The binder covered a surface where a helix of the target met the strands beside it, a patch of hydrophobic side chains bordered by lysines. The target was a putative Se/S carrier protein-like domain-containing protein from Clostridium, possibly a single domain of it, and its partner was a minibinder of 92 residues.

Target sequence: MEVCDDKYIMVIASNSQATYLYNELMKKGINVEFISTPAKISSGCSKSIIFNSKDTKEIVLEVKNIKIKIDGIYNMVKNDKDYNYIKI

Starting binder: HNPNKLEKYEFFANEGGVDVKVIAEKKGKRVRLKVEPLNADVSDLLKELKKDKMIVLNILHKGRKPLWIVDIKKIKQKGKEIEIEGIFVPFN

Backbone model:
């Protein structure tokens, strides 16, 4: 059975740690989107990365190795023109 | 919701590109897993999991929380299965 190509969003507590993580992932050829955390998740000024489910393990291992603080991981669910976020 | 309640699960998942059948017993943040790879050698999966000290299960399920992330505390091969004792990774 083929695994769905789901997308997730990881909310990172520190903006500097988020930038560092993004750069490290790009160095490893792991293509992620670097965005401001959606307002539906948090009204703060935090940063998030959007990634494909296939990259989850490598991203989580990197977060653990660098000891980056994560505020949460959410599954992105598309509705017509918008996204809803379901916390994992 | 009772964190002292033993919860039992059986599901199919994908772990790092390997399709697996999982039987799980969960109590709060603690979990015991029996993992049977369906399209890879058990010894190869075991080596990968020992290196990573973490198992990430993309669960083939229609419901919420399709992702389990578990820090491995104990791991051993038993026949065609890998037995794991671990703790769910707290991301908040």
């Amino acid at each position: 059975m083929e695994v769905c190509d789901d997308k997730y969003i990881m909310v990172i507590a520190s903006n500097s740690q988020a930038t560092y993580l993004y750069n490290e992932l790009m160095k490893k050829g792991i293509n992620v989107e670097f965005i401001s955390t959606p307002a539906k998740i948090s009204s703060g000024c935090s940063k998030s990365i959007i990634f494909n489910s296939k990259d989850t393990k490598e991203i989580v291992l990197e977060v653990k190795n660098i000891k980056i603080k994560i505020d949460g991981i959410y599954n992105m669910v598309k509705n017509d023109k918008d996204y809803n976020y379901i916390k994992i | 919701h009772n964190p002292n309640k033993l919860e039992k699960y059986e599901f199919f998942a994908n772990e790092g590109g390997v399709d697996v059948k999982v039987i799980a017993e969960k109590k709060g943040k603690r979990v015991r897993l029996k993992v049977e790879p369906l399209n890879a050698d058990v010894s190869d999966l075991l080596k990968e999991l020992k290196k990573d000290k973490m198992i990430v299960l993309n669960i083939l399920h229609k419901g919420r929380k399709p992702l389990w992330i578990v820090d491995i505390k104990k791991i051993k091969q038993k026949g065609k299965e890998i037995e794991i004792e671990g703790i769910f990774v707290p991301f908040n």

All structures and binding outcomes described here were computed, and none was measured. Each mutant was made from, and compared with, the best design so far, called the template. Mutations always refer to the binder.

The first mutant combined E15D, E48R and N58D. E15, in the first strand, and E48, in the first helix, had formed salt bridges with target K57, while N58, in the fourth strand, had grazed target Y8, S53 and T56. Together the mutations made the binder a better predicted partner, and this became the template. D15 kept its salt bridge, D58 hydrogen-bonded to target Y8, and the binder's K53 and V56 gained contacts with target K64 and V60, respectively. The new bond to the tyrosine may have helped, whereas R48 put a like charge beside target K57, but no mutation was tested separately.

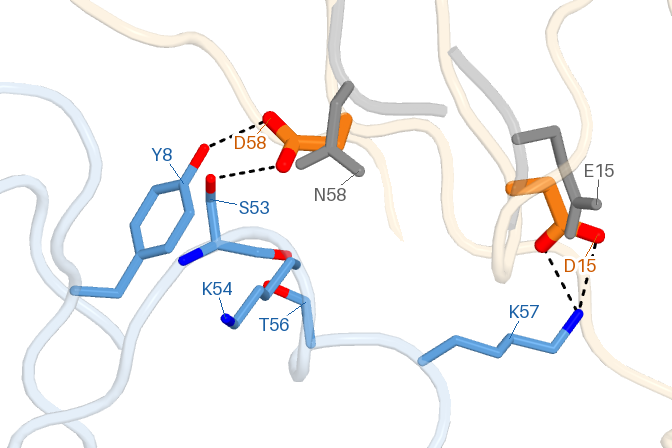
N58D and E15D beside target Y8, S53, T56 and K57, with old side chains gray, new ones orange and target residues blue. Throughout, dashed lines are the polar contacts of just the one model drawn; only those that persist from model to model count as bonds in the text.

K53Q, K65R and N92Y came next. The loop residue K53 had made a backbone hydrogen bond with target K64, K65 in the fifth strand had engaged target D6, Y8 and S53, and the terminal N92 had brushed target D71. Predicted affinity fell steeply. No reliable binding arrangement emerged, and the fault could not be assigned to one mutation.

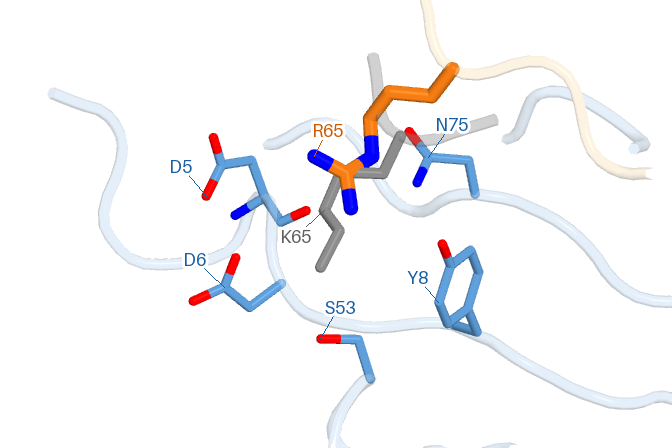
K65R, overlaid on the template's pose, near target D6, Y8 and S53.

M54Y altered a fourth-strand methionine that lay against target V60 and K64 and made a backbone hydrogen bond with target K57. The mutant was expected to bind about as tightly as the template, which was retained. Tyrosine kept the backbone bond and packed against target L61 and K64, although the binder's K53 and D71 lost their links to that lysine. The site apparently had room for another large side chain.

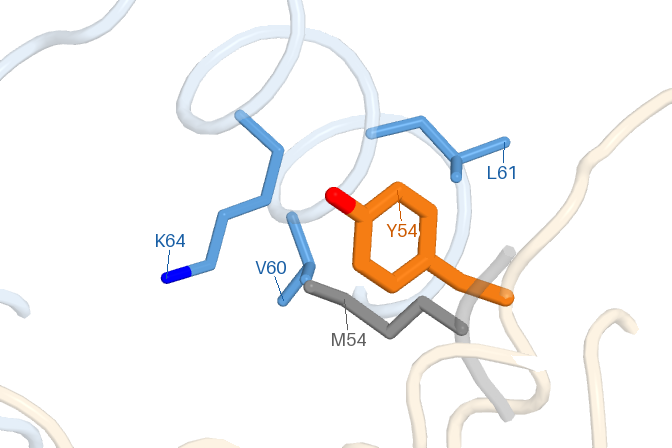
M54Y beside target V60, L61 and K64.

F91H replaced a phenylalanine in the binder's terminal loop that rested on target I70, G72 and I73. Predicted binding rose sharply, and the mutant became the template. Histidine packed against target I73 and I88, hydrogen-bonded to the backbone of I88, and paired its own backbone with that of target G72. The binder's R64 lost contact with target I86. An imidazole ring can both pack and form hydrogen bonds, which probably suited a site where backbone polar groups lay among isoleucines.

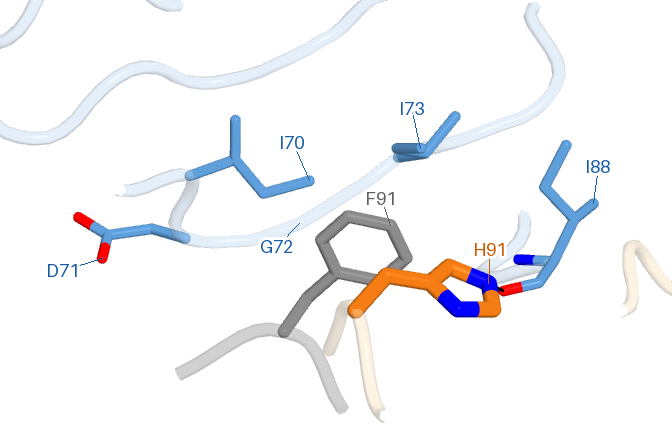
F91H among target I70, G72, I73 and I88.

D71N removed the charge from a fifth-strand aspartate that formed a salt bridge with target K64. The binder's modelled hold was far weaker, with no dependable pose. Since asparagine is nearly the same shape, the charge seemed to matter, although M54Y had lost this bridge without penalty, so the bridge alone may not explain the result.

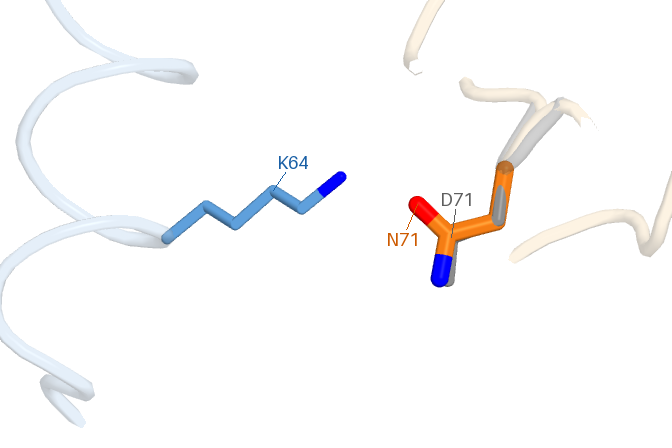
D71N, overlaid on the template's pose, opposite target K64.

D15S changed the first-strand aspartate that lay against target K57 and paired with its charge. Computed binding moved far below the template's, and the binder could not be placed with confidence. Both glutamate and aspartate had reached the lysine, so a short, neutral serine presumably gave up an important attraction.

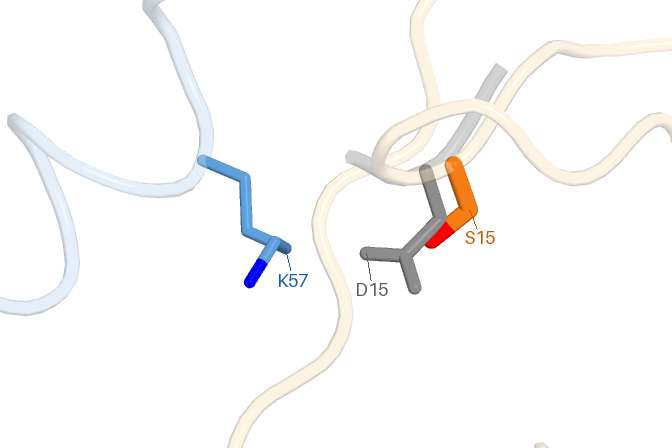
D15S opposite target K57.

D52F replaced a helical aspartate that packed against target K57 and L61 and formed a salt bridge with the lysine. The mutation made the binder a much poorer predicted partner. Phenylalanine still touched the leucine but lost the lysine altogether, suggesting that a hydrophobic ring could not substitute for charge pairing here.

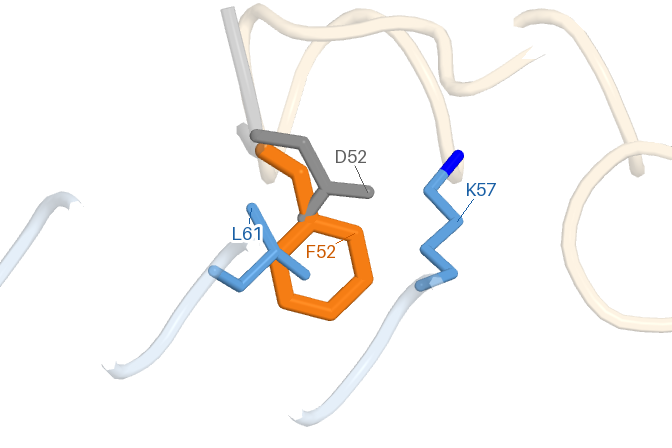
D52F beside target K57 and L61.

K62E, I69H and N92K were introduced together. The loop residue K62 had skimmed target E2, I69 in the fifth strand had packed against target V60, and N92 had rested on target K87. Predicted affinity dropped greatly, and no credible pose remained. Like charges at positions 62 and 92, or a polar ring facing the valine, could each have contributed.

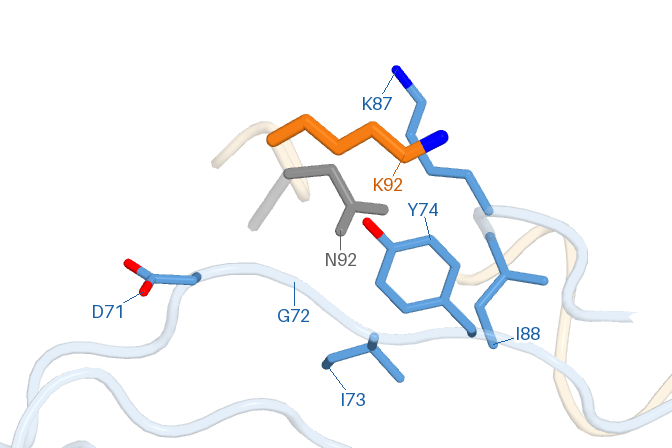
N92K, overlaid on the template's pose, near target D71, G72, I73 and K87.

H91L exchanged the loop histidine that touched target I73 and I88 and bonded to the backbone at G72 and I88. The mutant was expected to bind less tightly. Leucine packed against target I70 and I73 but made no hydrogen bonds, and the binder's L67 lost contact with I73. As with phenylalanine, hydrophobic packing alone seemed to serve this site less well.

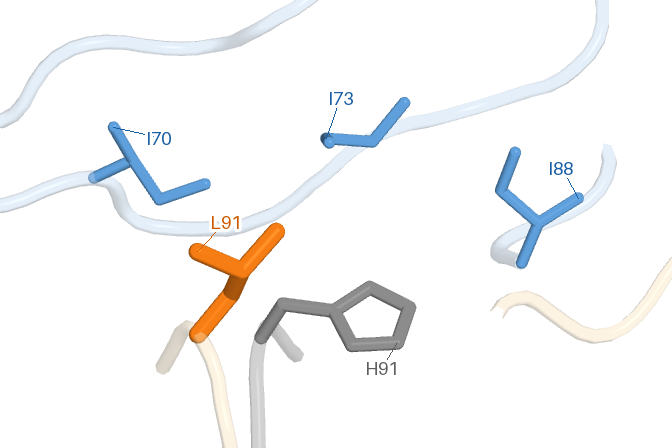
H91L among target I70, I73 and I88.

Another mutant carried M54S, D58G and N92Q. M54 had covered target V60, L61 and K64, D58 had packed against and hydrogen-bonded to target Y8, and N92 had touched target K87. Predicted binding went down sharply. S54 kept only the backbone bond to target K57, G58 made no lasting contact, and Q92 merely grazed the surface. Trimming the two fourth-strand side chains probably cost useful contact, though their shares could not be separated.

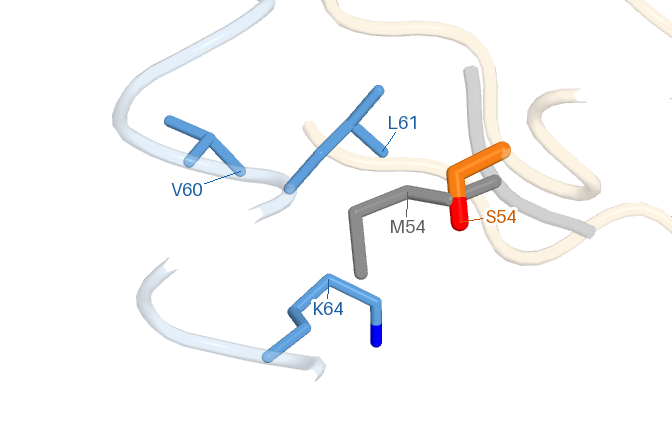
M54S beside target V60, L61 and K64.

D58E lengthened the aspartate that met target Y8 by one methylene group. The modelled hold was weaker. Glutamate nevertheless kept the contacts with the tyrosine and added a hydrogen bond to target T56. The contacts did not explain the decline, although a longer side chain may cost more to fix in place.

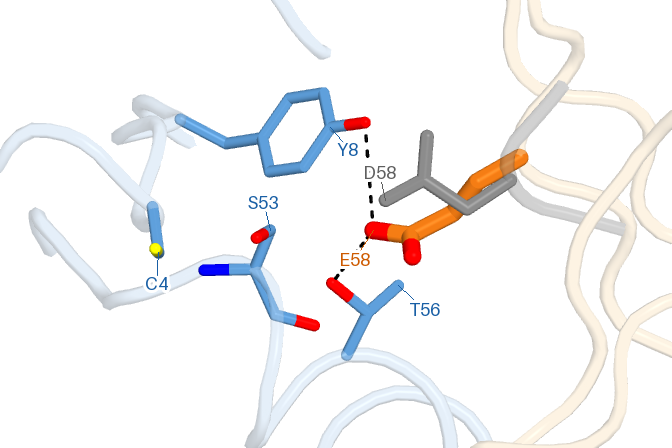
D58E near target Y8, S53 and T56.

L60F, K65T and L67F changed the fourth and fifth strands. L60 had barely reached target E2, K65 had paired with target D6, and L67 had nestled against target T56, I73 and I88. Relative to the template, computed binding moved far downward. The binder shifted, with F60 making no stable contact, T65 trading the salt bridge for a backbone bond with target Y8, and F67 adding that tyrosine to its neighbors. The binder's M54, D58 and H91 each lost an interaction, perhaps because the larger ring at position 67 displaced the sheet.

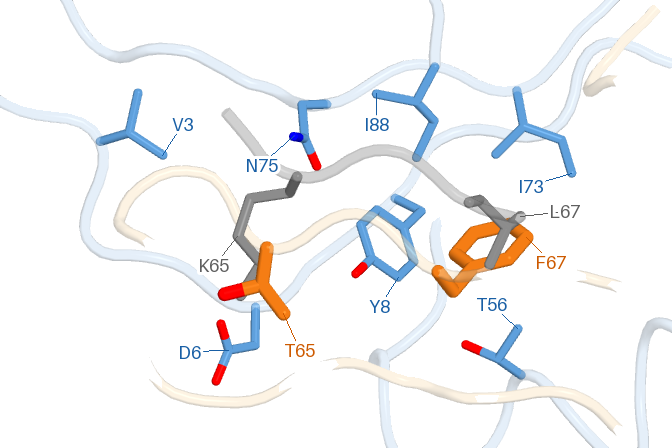
L67F and K65T near target D6, Y8, T56, I73 and I88.

S43D, M54L and H91Q followed. The helical S43 had no lasting target contact, M54 lay across target V60, L61 and K64, and H91 both packed and hydrogen-bonded around target I73 and I88. The combination made the predicted interaction much worse. D43 stayed out of contact, L54 lost target K64, and Q91 bonded to the backbone of both isoleucines without packing against them. The binder's R64 regained target I86, but K65 lost its salt bridge and N92 its contact with target K87. Reduced packing was a plausible, unisolated cause.

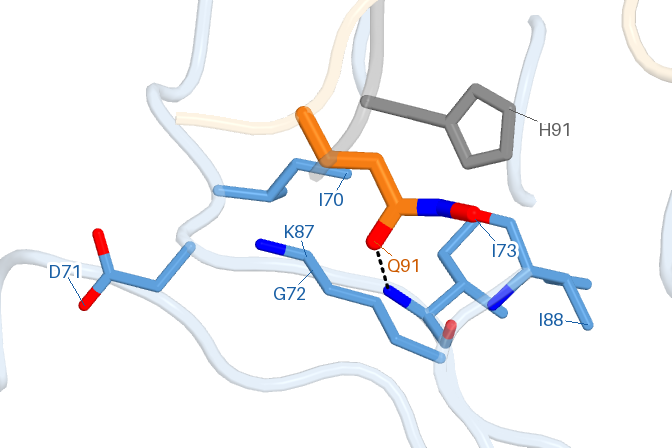
H91Q near target G72, I73 and I88.

L67V shortened the fifth-strand leucine seated against target T56, I73 and I88. Predicted affinity plunged, and no trustworthy pose was found. Valine is also hydrophobic but branches closer to the backbone, so it probably lacked the reach to fill this site.

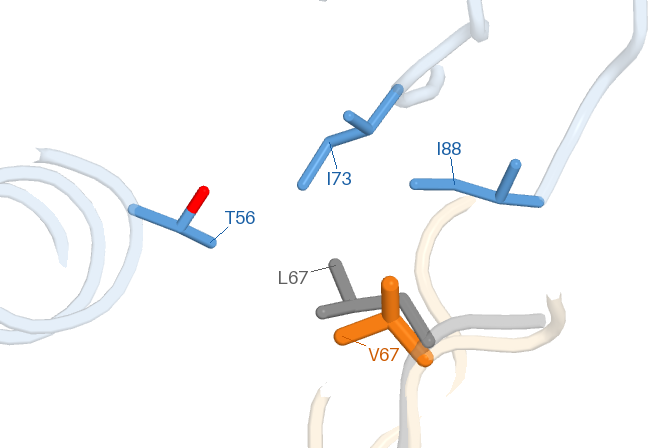
L67V facing target T56, I73 and I88.

L49Y, L67V and I69V were then combined. The helical L49 had brushed target K57, L67 had occupied the site by target I73 and I88, and I69 had touched target V60. The mutant was expected to bind far less tightly, and its position was unresolved. Because L67V alone had done the same, little could be inferred about the other two mutations.

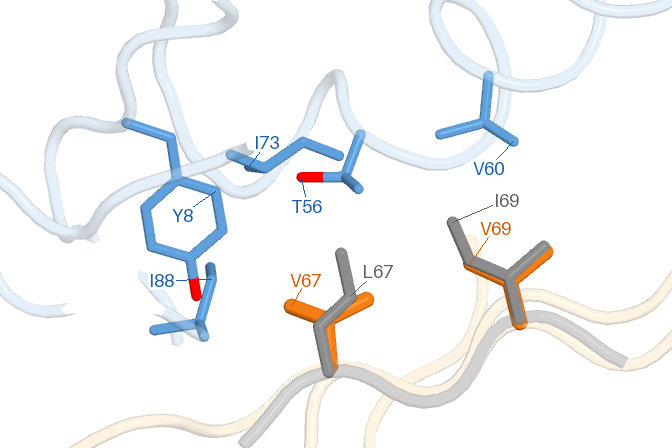
L67V and I69V, overlaid on the template's pose, near target T56, V60, I73 and I88.

P66R replaced a fifth-strand proline that only grazed target I88. Predicted binding went up, and the mutant became the template. Arginine touched the isoleucine just as lightly, so the contacts offered no explanation. Removing proline restores a backbone NH group and may have steadied the strand carrying K65 and L67.

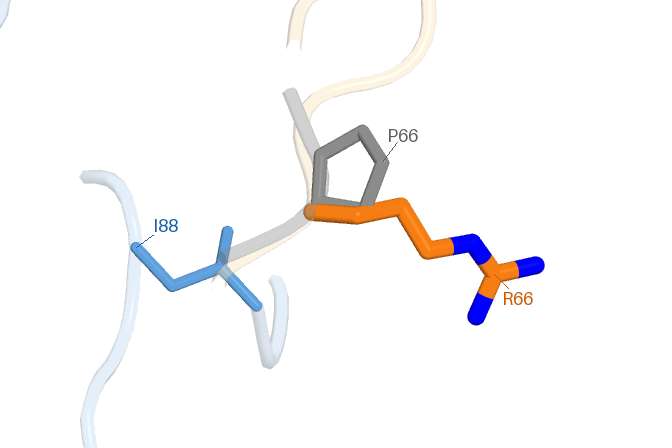
P66R near target I88.

K65S shortened the lysine that formed a salt bridge with target D6 and both packed against and hydrogen-bonded to target Y8. The binder's modelled hold was weaker. Serine lost these interactions and only skimmed target K87 and I88, probably because it lacked both the length and the charge of lysine.

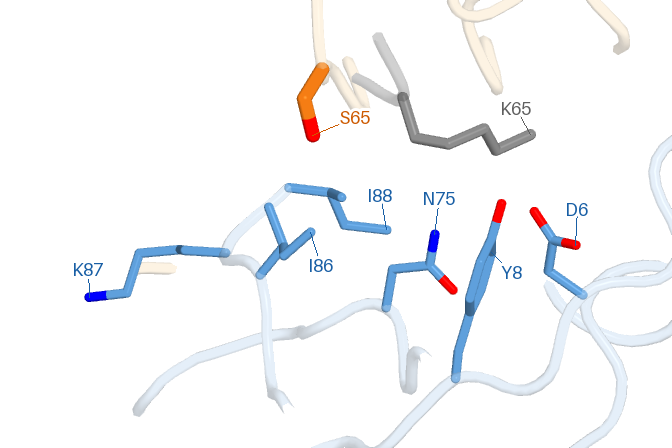
K65S near target D6, Y8, K87 and I88.

V56I, D58N and K65S were tried together. V56, in the fourth strand, had packed against target K57 and V60, D58 and K65 had both engaged target Y8, and K65 had also paired with target D6. Computed binding moved far below the template's, leaving no convincing pose. The loss exceeded that of K65S alone, suggesting an added cost from crowding at position 56, losing the charge at 58, or both.

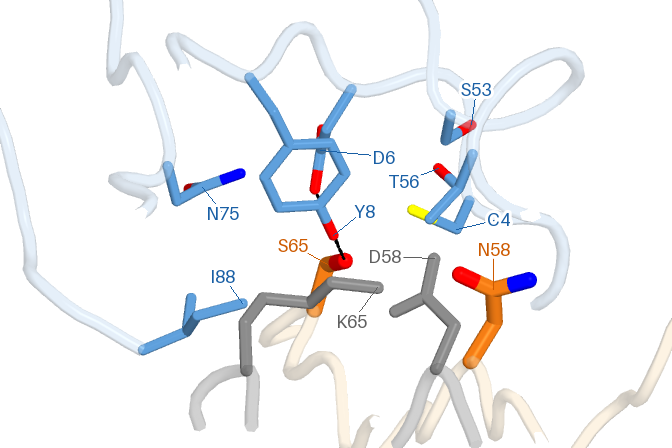
K65S and D58N, overlaid on the template's pose, near target D6, Y8 and T56.

L67A cut the leucine lying against target T56, I73 and I88 back to a methyl group. This made the binder a far worse predicted partner. Alanine touched only target Y8, while the binder's D15, D58 and K65 each lost an interaction. Together with the valine result, this suggested that leucine filled a hollow and helped seat the rest of the interface.

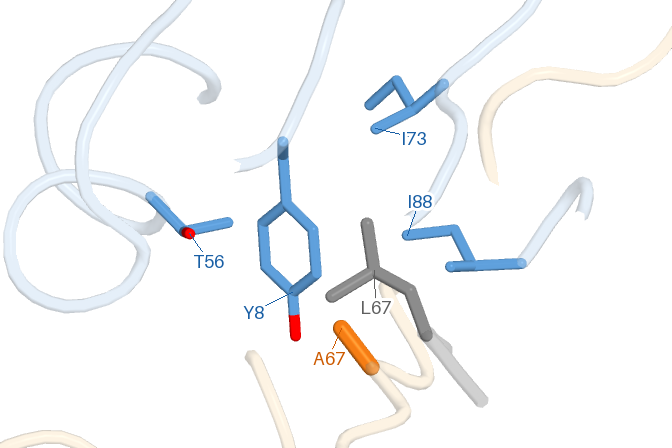
L67A near target Y8, T56, I73 and I88.

The best design overall was the template carrying E15D, E48R, N58D, P66R and F91H. It was predicted to bind far better than the starting binder, with a confidently modelled interface.

Final binder: HNPNKLEKYEFFANDGGVDVKVIAEKKGKRVRLKVEPLNADVSDLLKRLKKDKMIVLDILHKGRKRLWIVDIKKIKQKGKEIEIEGIFVPHN

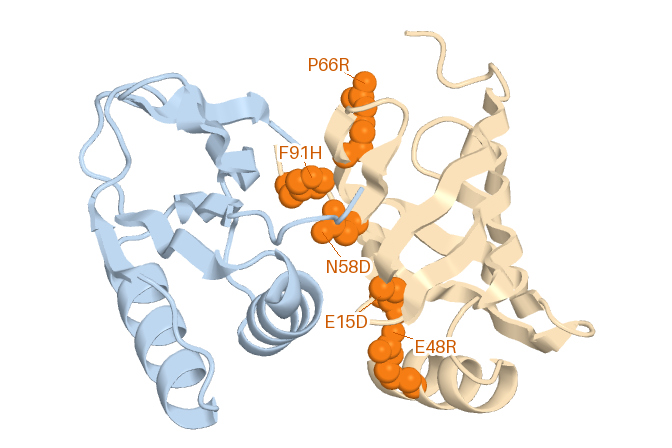
The final complex, with the target pale blue, the binder pale orange and side chains that differ from the start shown as orange spheres.

The predictions favored a closely fitted hydrophobic center with complementary charges around it. At the center, binder position 67 did best with leucine against target T56, I73 and I88, while V56 and I69 covered target V60. Position 54 accepted methionine or tyrosine beside target L61 and K64. Histidine was preferred at 91, where it could both pack and bond to the target's backbone.

Around this center, the predictions favored acidic residues at binder positions 15 and 52 for target K57, and at 71 for target K64. They also favored aspartate over glutamate at 58 for target Y8, lysine at 65 for target D6 and Y8, and arginine over proline at 66. The changes to avoid were shrinking L67, neutralizing the acids that faced the target's lysines, shortening K65, and putting a purely hydrophobic side chain at 91.